The target is the C_GCAxxG_C_C family protein from Mogibacterium.

Target sequence: MTKETVAENFKNGIDCGQVVAGQFEEETGYSLSQLRKMSACYAAGMMRGETCGAVLAAYNVIGLIYGHDEEGDDVQKGQMLQKMLRFNELFGEKYSQGFQCKELLGADISTPEGGKKINEENLLFNLCPAICCDVVEVLKKVISE

Starting binder sequence: GPVFDADEEREALFFARFPLFAYVNVHGLSDDPDDEEAMDWYAYLREQYGDVFDRVMAQVRRAVQ

In silico complex, binder last:
């Protein structure tokens, strides 16, 4: 997946979380449609400038692969937590500014001032495609370990 | 305001949608002409996006009804 492919998805209405989740059909066993629908509400940090939608989609993928789903399954829960914490470590090394949309962009999209900066500096196309690519790479590394 | 070709229009729809929806999600949709922050923000977006802003605003209004 390239930054150019991500940007084209954005132009077609497929948002950053959907782009990330959609890369993991094989690993999750879920269809593209299911992965996109599951991640659709994450855009623009849940429309609040909060946690990056790409990061939220990565957590969905980790949950689908490693998540515990039975009462008292502490072993599976521990494995999921290990993978989540590893993802957080690797993503945090690449992005020291934080995990939130507003931190990663340096602008709060829910405010007029932040929205103006995002528009005038083209931040959604200058920053978010690279973030999506990096999230996919980090997530692939976590899965392969 | 600006006139967009088809490819520019897709970009404009993407750009205009999130700032307006995020603002409305956090602050609500305001039609009060005395709400200077909201009116100034809508005027800025309309200037940047022209007719695309009007379409996005219509989507926002339907979403909050």

All structures and binding effects described here are computed predictions, and none has been measured.

## Candidate 1: Pro19, Ala22 and Val26

The binder takes three replacements in its first helix: Pro19 to Tyr, Ala22 to Phe and Val26 to Tyr. Pro19 grazes target Ile109, Ala22 sits against target Met47, Ile109 and Ser110, and Val26 also meets Ser110.

Predicted affinity falls sharply, so the starting design remains the parent sequence. No reliable binding pose emerges. Three added rings may overcrowd this face of the helix, though their effects cannot be separated.

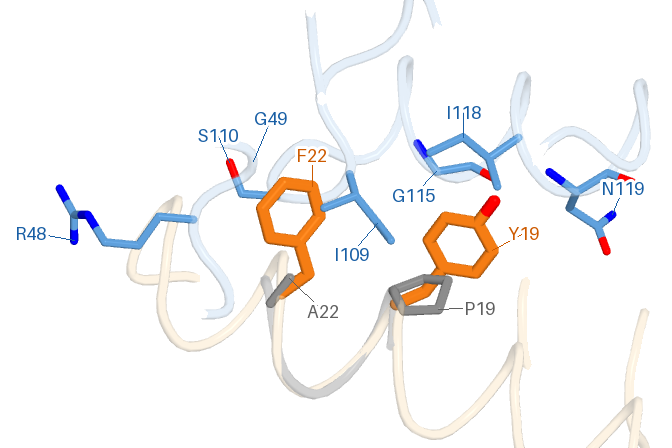
Ala22 to Phe and Pro19 to Tyr are overlaid on the parent's pose near target Ile109 and Ser110, with old side chains gray, new ones orange and target residues blue. In every panel, a dashed line is a polar contact in that particular model; the text counts only contacts that most of the models share.

## Candidate 2: Phe14

Phe14 to Glu replaces a first-helix ring that nestles among target Phe10, Leu124 and Phe125.

The candidate scores level with the parent sequence and is not kept. Glu14 meets target Gly13 instead, and binder Asp7 and Arg10 lose their salt bridges. The contacts do not explain why these losses cost so little.

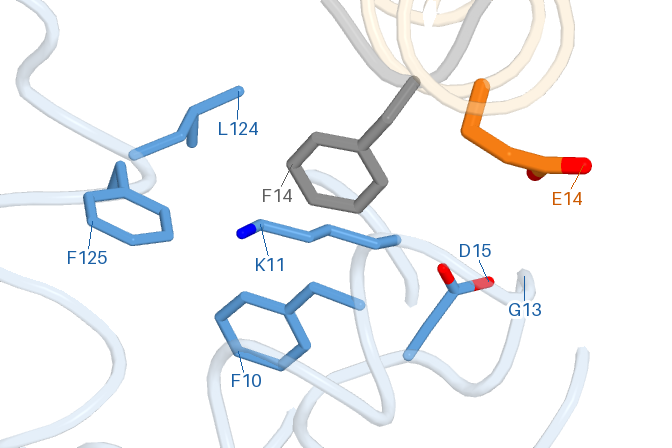
Phe14 to Glu is shown with target Phe10, Gly13, Leu124 and Phe125.

## Candidate 3: Phe18

Phe18 to Ile shrinks a first-helix side chain that lies across target Asp15, Ala43, Ala44 and Met47.

Predicted affinity holds steady, and the parent sequence stays. Ile18 only brushes the target, while binder Asp7, Phe15 and Gln48 also lose contacts. The ring appears dispensable despite its broad footprint.

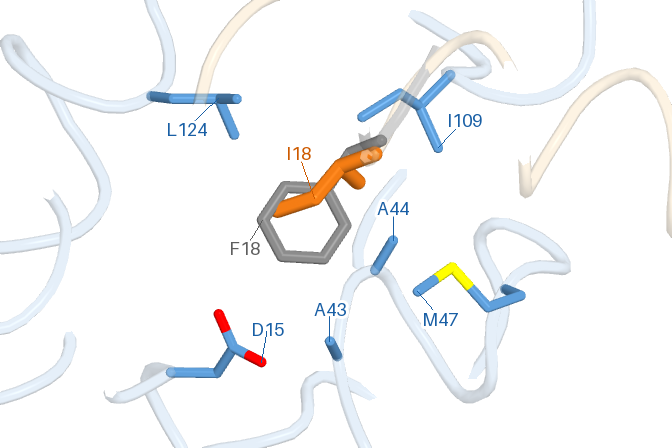
Phe18 to Ile is shown with target Asp15, Ala43, Ala44 and Met47.

## Candidate 4: Asp7 and Tyr23

Asp7 to Glu and Tyr23 to Ile lie far apart along the first helix. Asp7 forms a salt bridge with target Lys11, and Tyr23 rests on target Pro112.

The pair is predicted to bind much more weakly and is dropped. Glu7 keeps the bridge but nears the like-charged target Glu8, and Ile23 contacts target Ser110, Thr111 and Pro112. Binder Tyr44 and Gln48 lose their hydrogen bonds to target Asn119. Both the repulsion and the lost bonds may contribute.

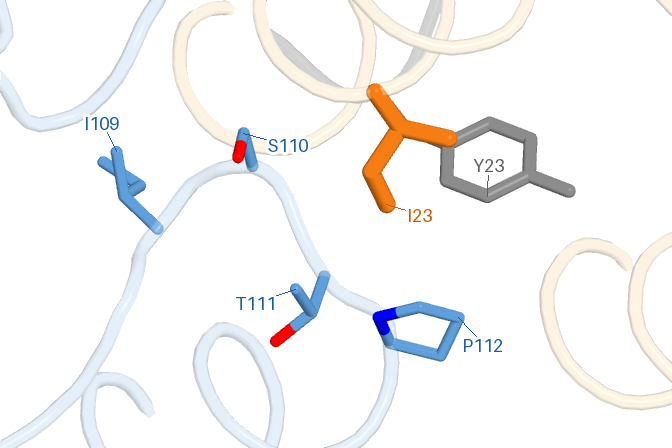
Tyr23 to Ile appears beside target Ser110, Thr111 and Pro112.

## Candidate 5: Phe14, Asn25 and Val26

This candidate combines Phe14 to Tyr, Asn25 to Trp and Val26 to Ser. Phe14 covers the target's hydrophobic patch around Phe125, Asn25 touches target Met47 and hydrogen-bonds to its backbone, and Val26 meets target Ser110.

The predicted effect is negative, and nothing carries forward. Tyr14 keeps the same partners, but Trp25 and Ser26 make only glancing contact. The bond to Met47 disappears, as does binder His27's bond to the Ser110 backbone, suggesting that this end of the first helix loosens.

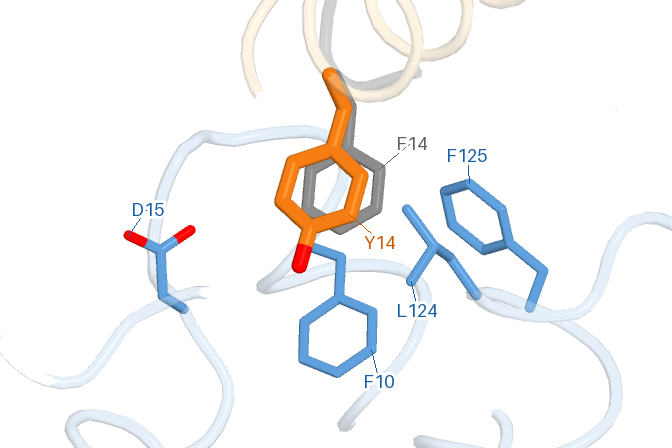
Phe14 to Tyr is shown with target Phe10, Leu124 and Phe125.

## Candidate 6: Arg10

Arg10 to Lys preserves a positive charge in the first helix. The arginine pairs with target Glu8, lies along target Lys11 and hydrogen-bonds to target Asn12.

Expected affinity is essentially unchanged, and Arg10 stays. Lys10 retains only the Asn12 bond, and binder Asp7 loses its bridge to Lys11. As in candidate 2, these salt bridges seem to add little, perhaps because water competes for the charges.

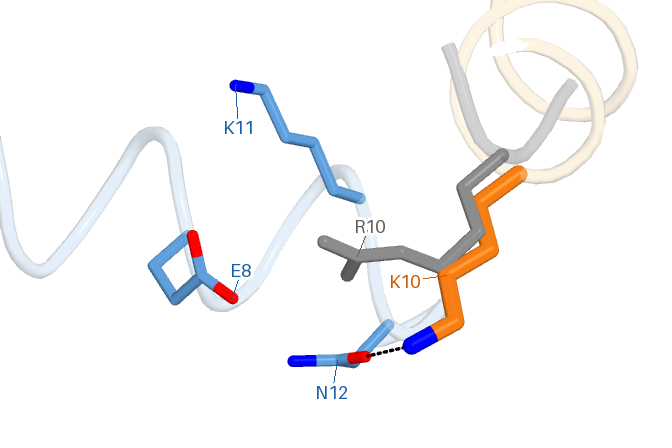
Arg10 to Lys appears beside target Glu8, Lys11 and Asn12.

## Candidate 7: Phe18

Phe18 to Thr puts a small polar residue where the binder's ring contacts target Asp15, Ala43, Ala44 and Met47.

The predicted effect is neutral, leaving the parent sequence in place. Thr18 leans on target Ile109, while binder Asp7 loses its salt bridge and Gln48 its hydrogen bond. In this background, position 18 apparently needs no large hydrophobic group.

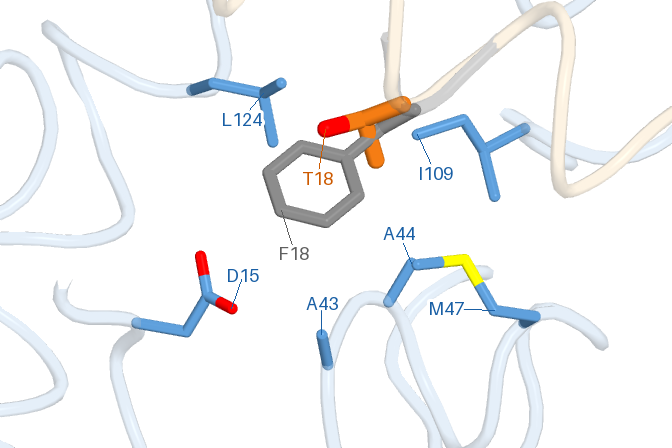
Phe18 to Thr is shown with target Asp15, Ala44, Met47 and Ile109.

## Candidate 8: Arg10, Phe21 and Tyr44

The binder replacements are Arg10 to Ala, Phe21 to His and Tyr44 to Arg. Arg10 engages target Glu8, Lys11 and Asn12, and Phe21 skims target Met47. In the second helix, Tyr44 lies against target Lys116 and hydrogen-bonds to target Asn119 and Glu120.

The candidate scores far below the parent sequence and is set aside. Its placement on the target is uncertain. Trading a ring for a positive charge beside Lys116 is a plausible cause, but that replacement is not tested alone.

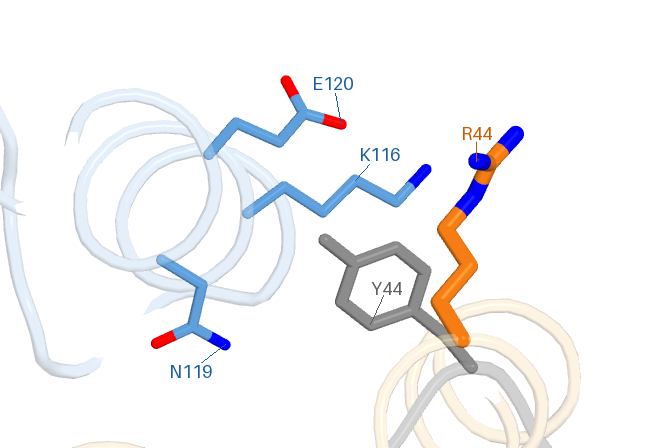
Tyr44 to Arg is shown with target Lys116, Asn119 and Glu120.

## Candidate 9: Ala22 and Glu37

Ala22 to Leu enlarges the binder residue that meets target Met47, Ile109 and Ser110. Glu37 to Asp shortens a second-helix residue touching target Pro112.

Together they are expected to reduce affinity greatly, and neither is kept. There is no trustworthy pose to inspect. Candidate 1 also enlarges Ala22, which suggests limited room there, although both candidates carry other replacements.

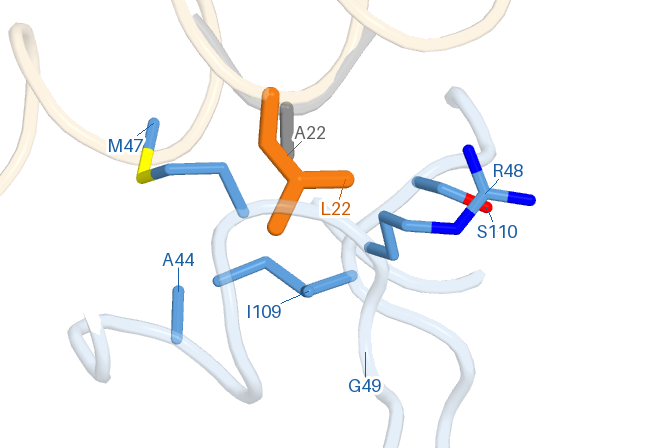
Ala22 to Leu appears among target Met47, Ile109 and Ser110.

## Candidate 10: Asp7 and Pro19

Asp7 to Glu is paired with Pro19 to Lys. In the parent sequence, Asp7 bridges to target Lys11 and Pro19 lightly touches target Ile109.

Predicted affinity falls, and the parent sequence stands. Glu7 keeps the salt bridge, and Lys19 reaches target Gly115 and Asn119. These contacts do not account for the decline.

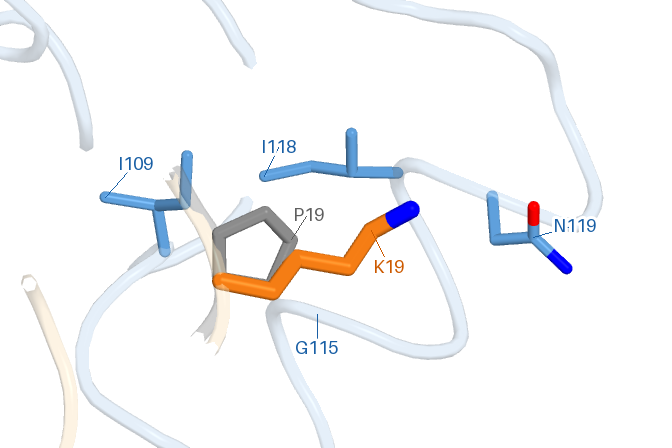
Pro19 to Lys is shown with target Ile109, Gly115 and Asn119.

## Candidate 11: Trp41 and Tyr49

The binder's second helix receives Trp41 to Tyr and Tyr49 to Lys. Trp41 covers target Pro112, Gly115 and Lys116, and Tyr49 hydrogen-bonds to target Asn119.

This candidate is predicted to bind more tightly and becomes the parent sequence. Tyr41 keeps Pro112 and Lys116 but leaves Gly115, and Lys49 preserves the Asn119 bond. A smaller ring and a flexible donor might fit the target helix more easily, but the contacts show no clear cause.

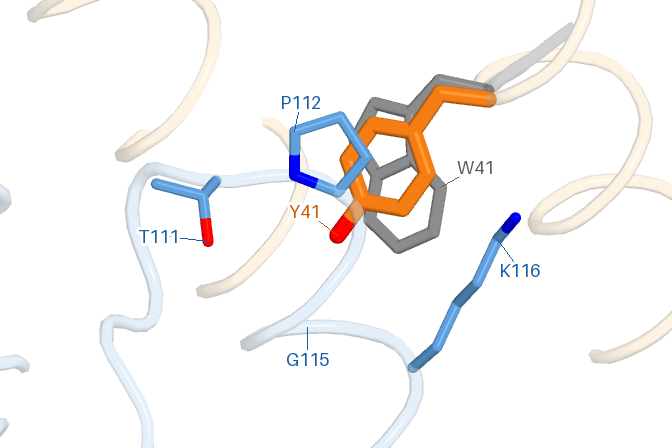
Trp41 to Tyr appears beside target Pro112, Gly115 and Lys116.

## Candidate 12: Phe18 and Tyr41

Phe18 to Ile returns alongside Tyr41 to Phe. Phe18 contacts target Asp15, Ala43, Ala44 and Met47, while Tyr41 contacts target Pro112 and Lys116.

The combination scores below the new parent sequence and is dropped. Ile18 settles against target Ile109, Phe41 keeps the tyrosine's partners, and binder Val26 gains contact with target Arg48. Since Ile18 alone is neutral in candidate 3, the missing hydroxyl may matter, although the background now differs.

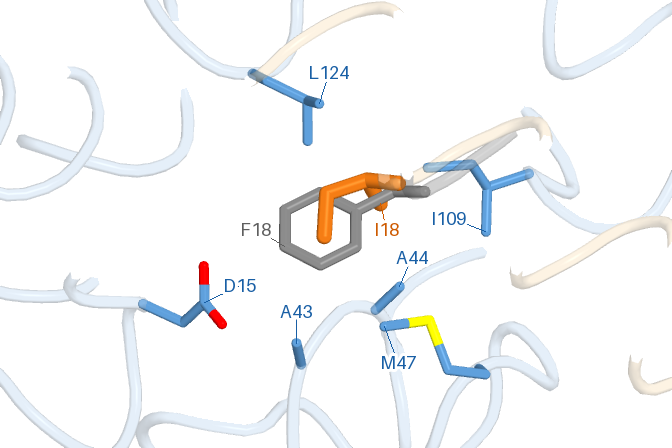
Phe18 to Ile is shown with target Asp15, Met47 and Ile109.

## Candidate 13: Glu11

Glu11 to Gln removes the charge from a first-helix residue lying against target Lys11 and Phe125.

Predicted affinity hardly moves, and the parent sequence is retained. Gln11 keeps those contacts and adds a hydrogen bond to target Asn122. That bond may simply replace one to water, for little net gain.

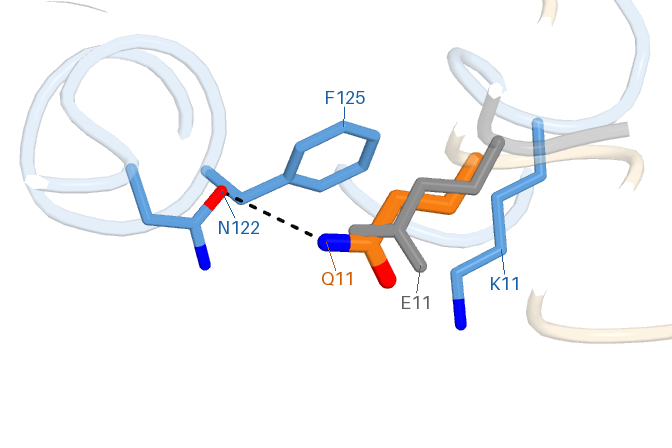
Glu11 to Gln appears with target Lys11, Asn122 and Phe125.

## Candidate 14: His27 and Tyr44

His27 to Glu and Tyr44 to Ala alter the first and second helices, respectively. His27 hydrogen-bonds to the backbone of target Ser110, while Tyr44 rests on target Lys116 and bonds to target Asn119 and Glu120.

The predicted effect is strongly negative, and both replacements are discarded. The binder cannot be placed with confidence. Alanine lacks tyrosine's ring and hydroxyl, and charged glutamate cannot donate a hydrogen bond as histidine can, so either replacement could remove an anchor.

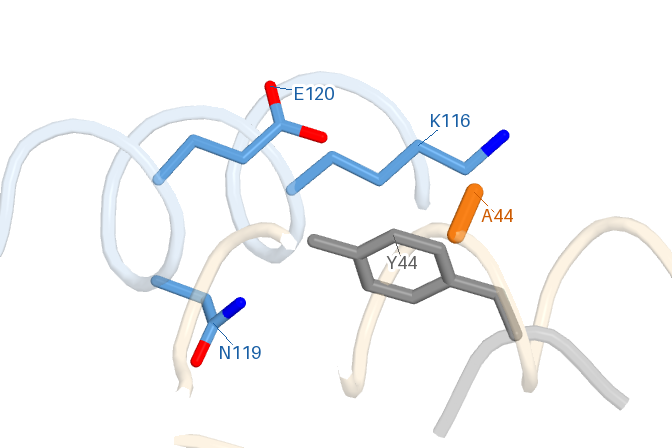
Tyr44 to Ala is overlaid on the parent's pose beside target Lys116, Asn119 and Glu120.

## Candidate 15: Glu11, Phe18 and Gln59

Glu11 to Gln is joined by Phe18 to Gln and Gln59 to Glu. Glu11 touches target Lys11 and Phe125, and Phe18 spans target Asp15, Ala43, Ala44 and Met47. Gln59, in the binder's third helix, has no lasting contact with the target.

Predicted affinity rises, and all three enter the parent sequence. Gln11 bonds to target Asn122 and stays against Phe125, Gln18 hydrogen-bonds to Asp15 and touches target Leu124, and Glu59 remains unengaged. An amide plausibly suits the Asp15 carboxylate better than a nonpolar ring does. Gln11 alone is neutral, but the contributions of Gln18 and Glu59 are not separated.

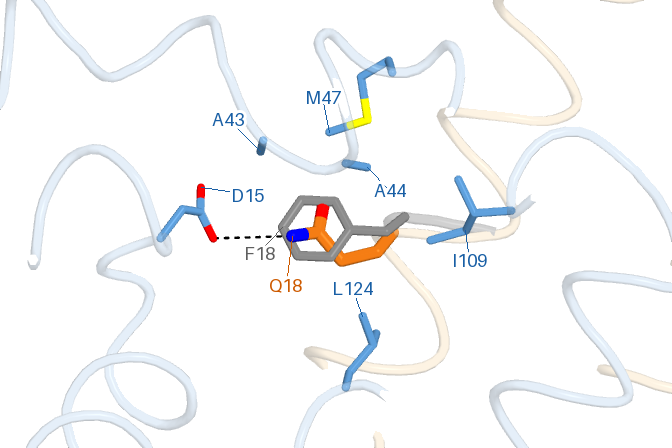
Phe18 to Gln is shown with target Asp15, Ala44 and Leu124.

## Candidate 16: Asp7, Arg10 and Tyr23

The first helix takes Asp7 to Met, Arg10 to Glu and Tyr23 to Phe. Asp7 bridges to target Lys11 while lying near target Glu8, Arg10 engages target Glu8, Lys11 and Asn12, and Tyr23 rests on target Pro112.

The candidate is predicted to bind far more weakly and is not adopted. Phe23 keeps its contact, but Met7 has no stable partner and Glu10 only grazes Lys11. Binder Phe15 also leaves target Ile118 and Asn119, and binder Pro19 leaves target Ile109. Reversing the charge opposite Glu8 may displace the helix in a way that merely losing a salt bridge does not.

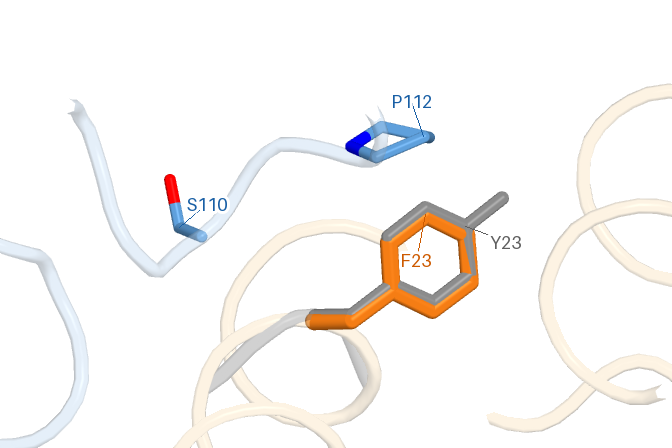
Tyr23 to Phe appears beside target Ser110 and Pro112.

## Candidate 17: Pro19

Pro19 to Ala changes a first-helix residue that, in the current parent sequence, sits against target Ile109.

This single replacement is expected to enhance affinity greatly and is kept. Ala19 only brushes Ile109, binder Gln18 gains contact with target Ala44, and binder Arg10 approaches the like-charged target Lys11. These small shifts hardly explain the gain. A likelier reason is that alanine restores the backbone hydrogen-bond donor that proline lacks, steadying the helix. Tyr19 and Lys19 would do so too, but they add bulk and come with other replacements.

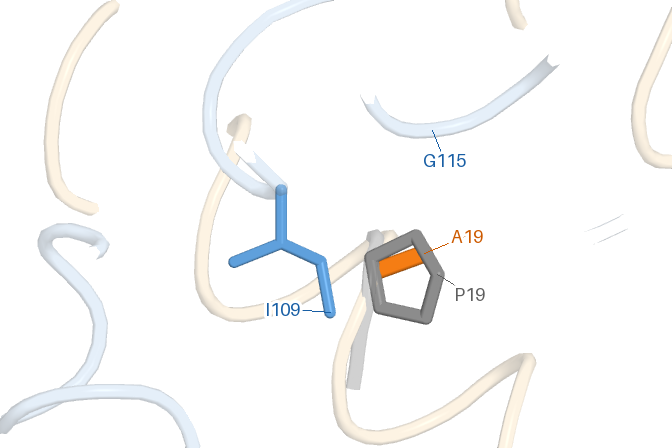
Pro19 to Ala is shown with target Ile109 and Gly115.

## What the predictions favor

Candidate 17 is the best design overall, with a confidently modelled interface and predicted affinity far above the start. It carries Glu11 to Gln, Phe18 to Gln, Pro19 to Ala, Trp41 to Tyr, Tyr49 to Lys and Gln59 to Glu.

Final binder sequence: GPVFDADEERQALFFARQALFAYVNVHGLSDDPDDEEAMDYYAYLREQKGDVFDRVMAEVRRAVQ

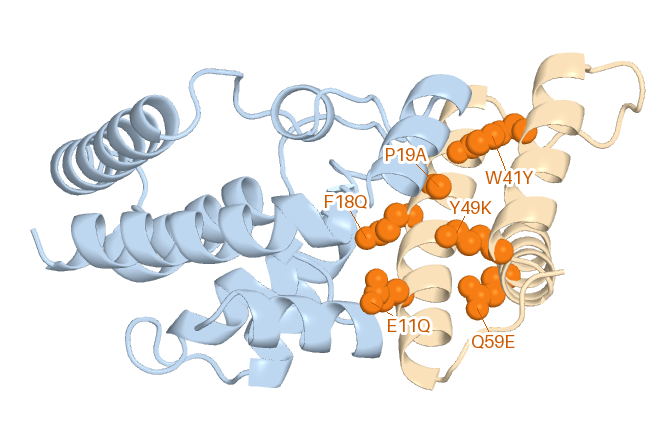
The final complex shows the target in pale blue and the binder in pale orange, with side chains that differ from the start as orange spheres.

Along the binder's first helix, the predictions favor alanine at position 19, the only gain traced to one replacement, and appear to favor a polar amide at 18 facing target Asp15. Binder Phe14 and Phe15 cover the hydrophobic surface of target Phe10, Ile118, Leu124 and Phe125, although position 14 tolerates glutamate. Farther along, the favored designs keep a small Ala22 against target Met47, Ile109 and Ser110, with Val26 nearby and with Asn25 and His27 bonding to the target backbone.

On the target helix running from Pro112 to Glu120, the predictions favor aromatic packing combined with hydrogen bonds. Binder Tyr23 and Tyr41 meet target Pro112, Tyr41 and Tyr44 lie against target Lys116, and Tyr44, Gln48 and Lys49 converge on target Asn119.

The binder changes to avoid are bulk at 19 or 22, loss of Tyr44, removal of the backbone bonds from 25 and 27, and glutamate at 7 or 10 near target Glu8. Each of these cautions comes from candidates with several replacements, so each marks a predicted risk whose individual cost is unknown.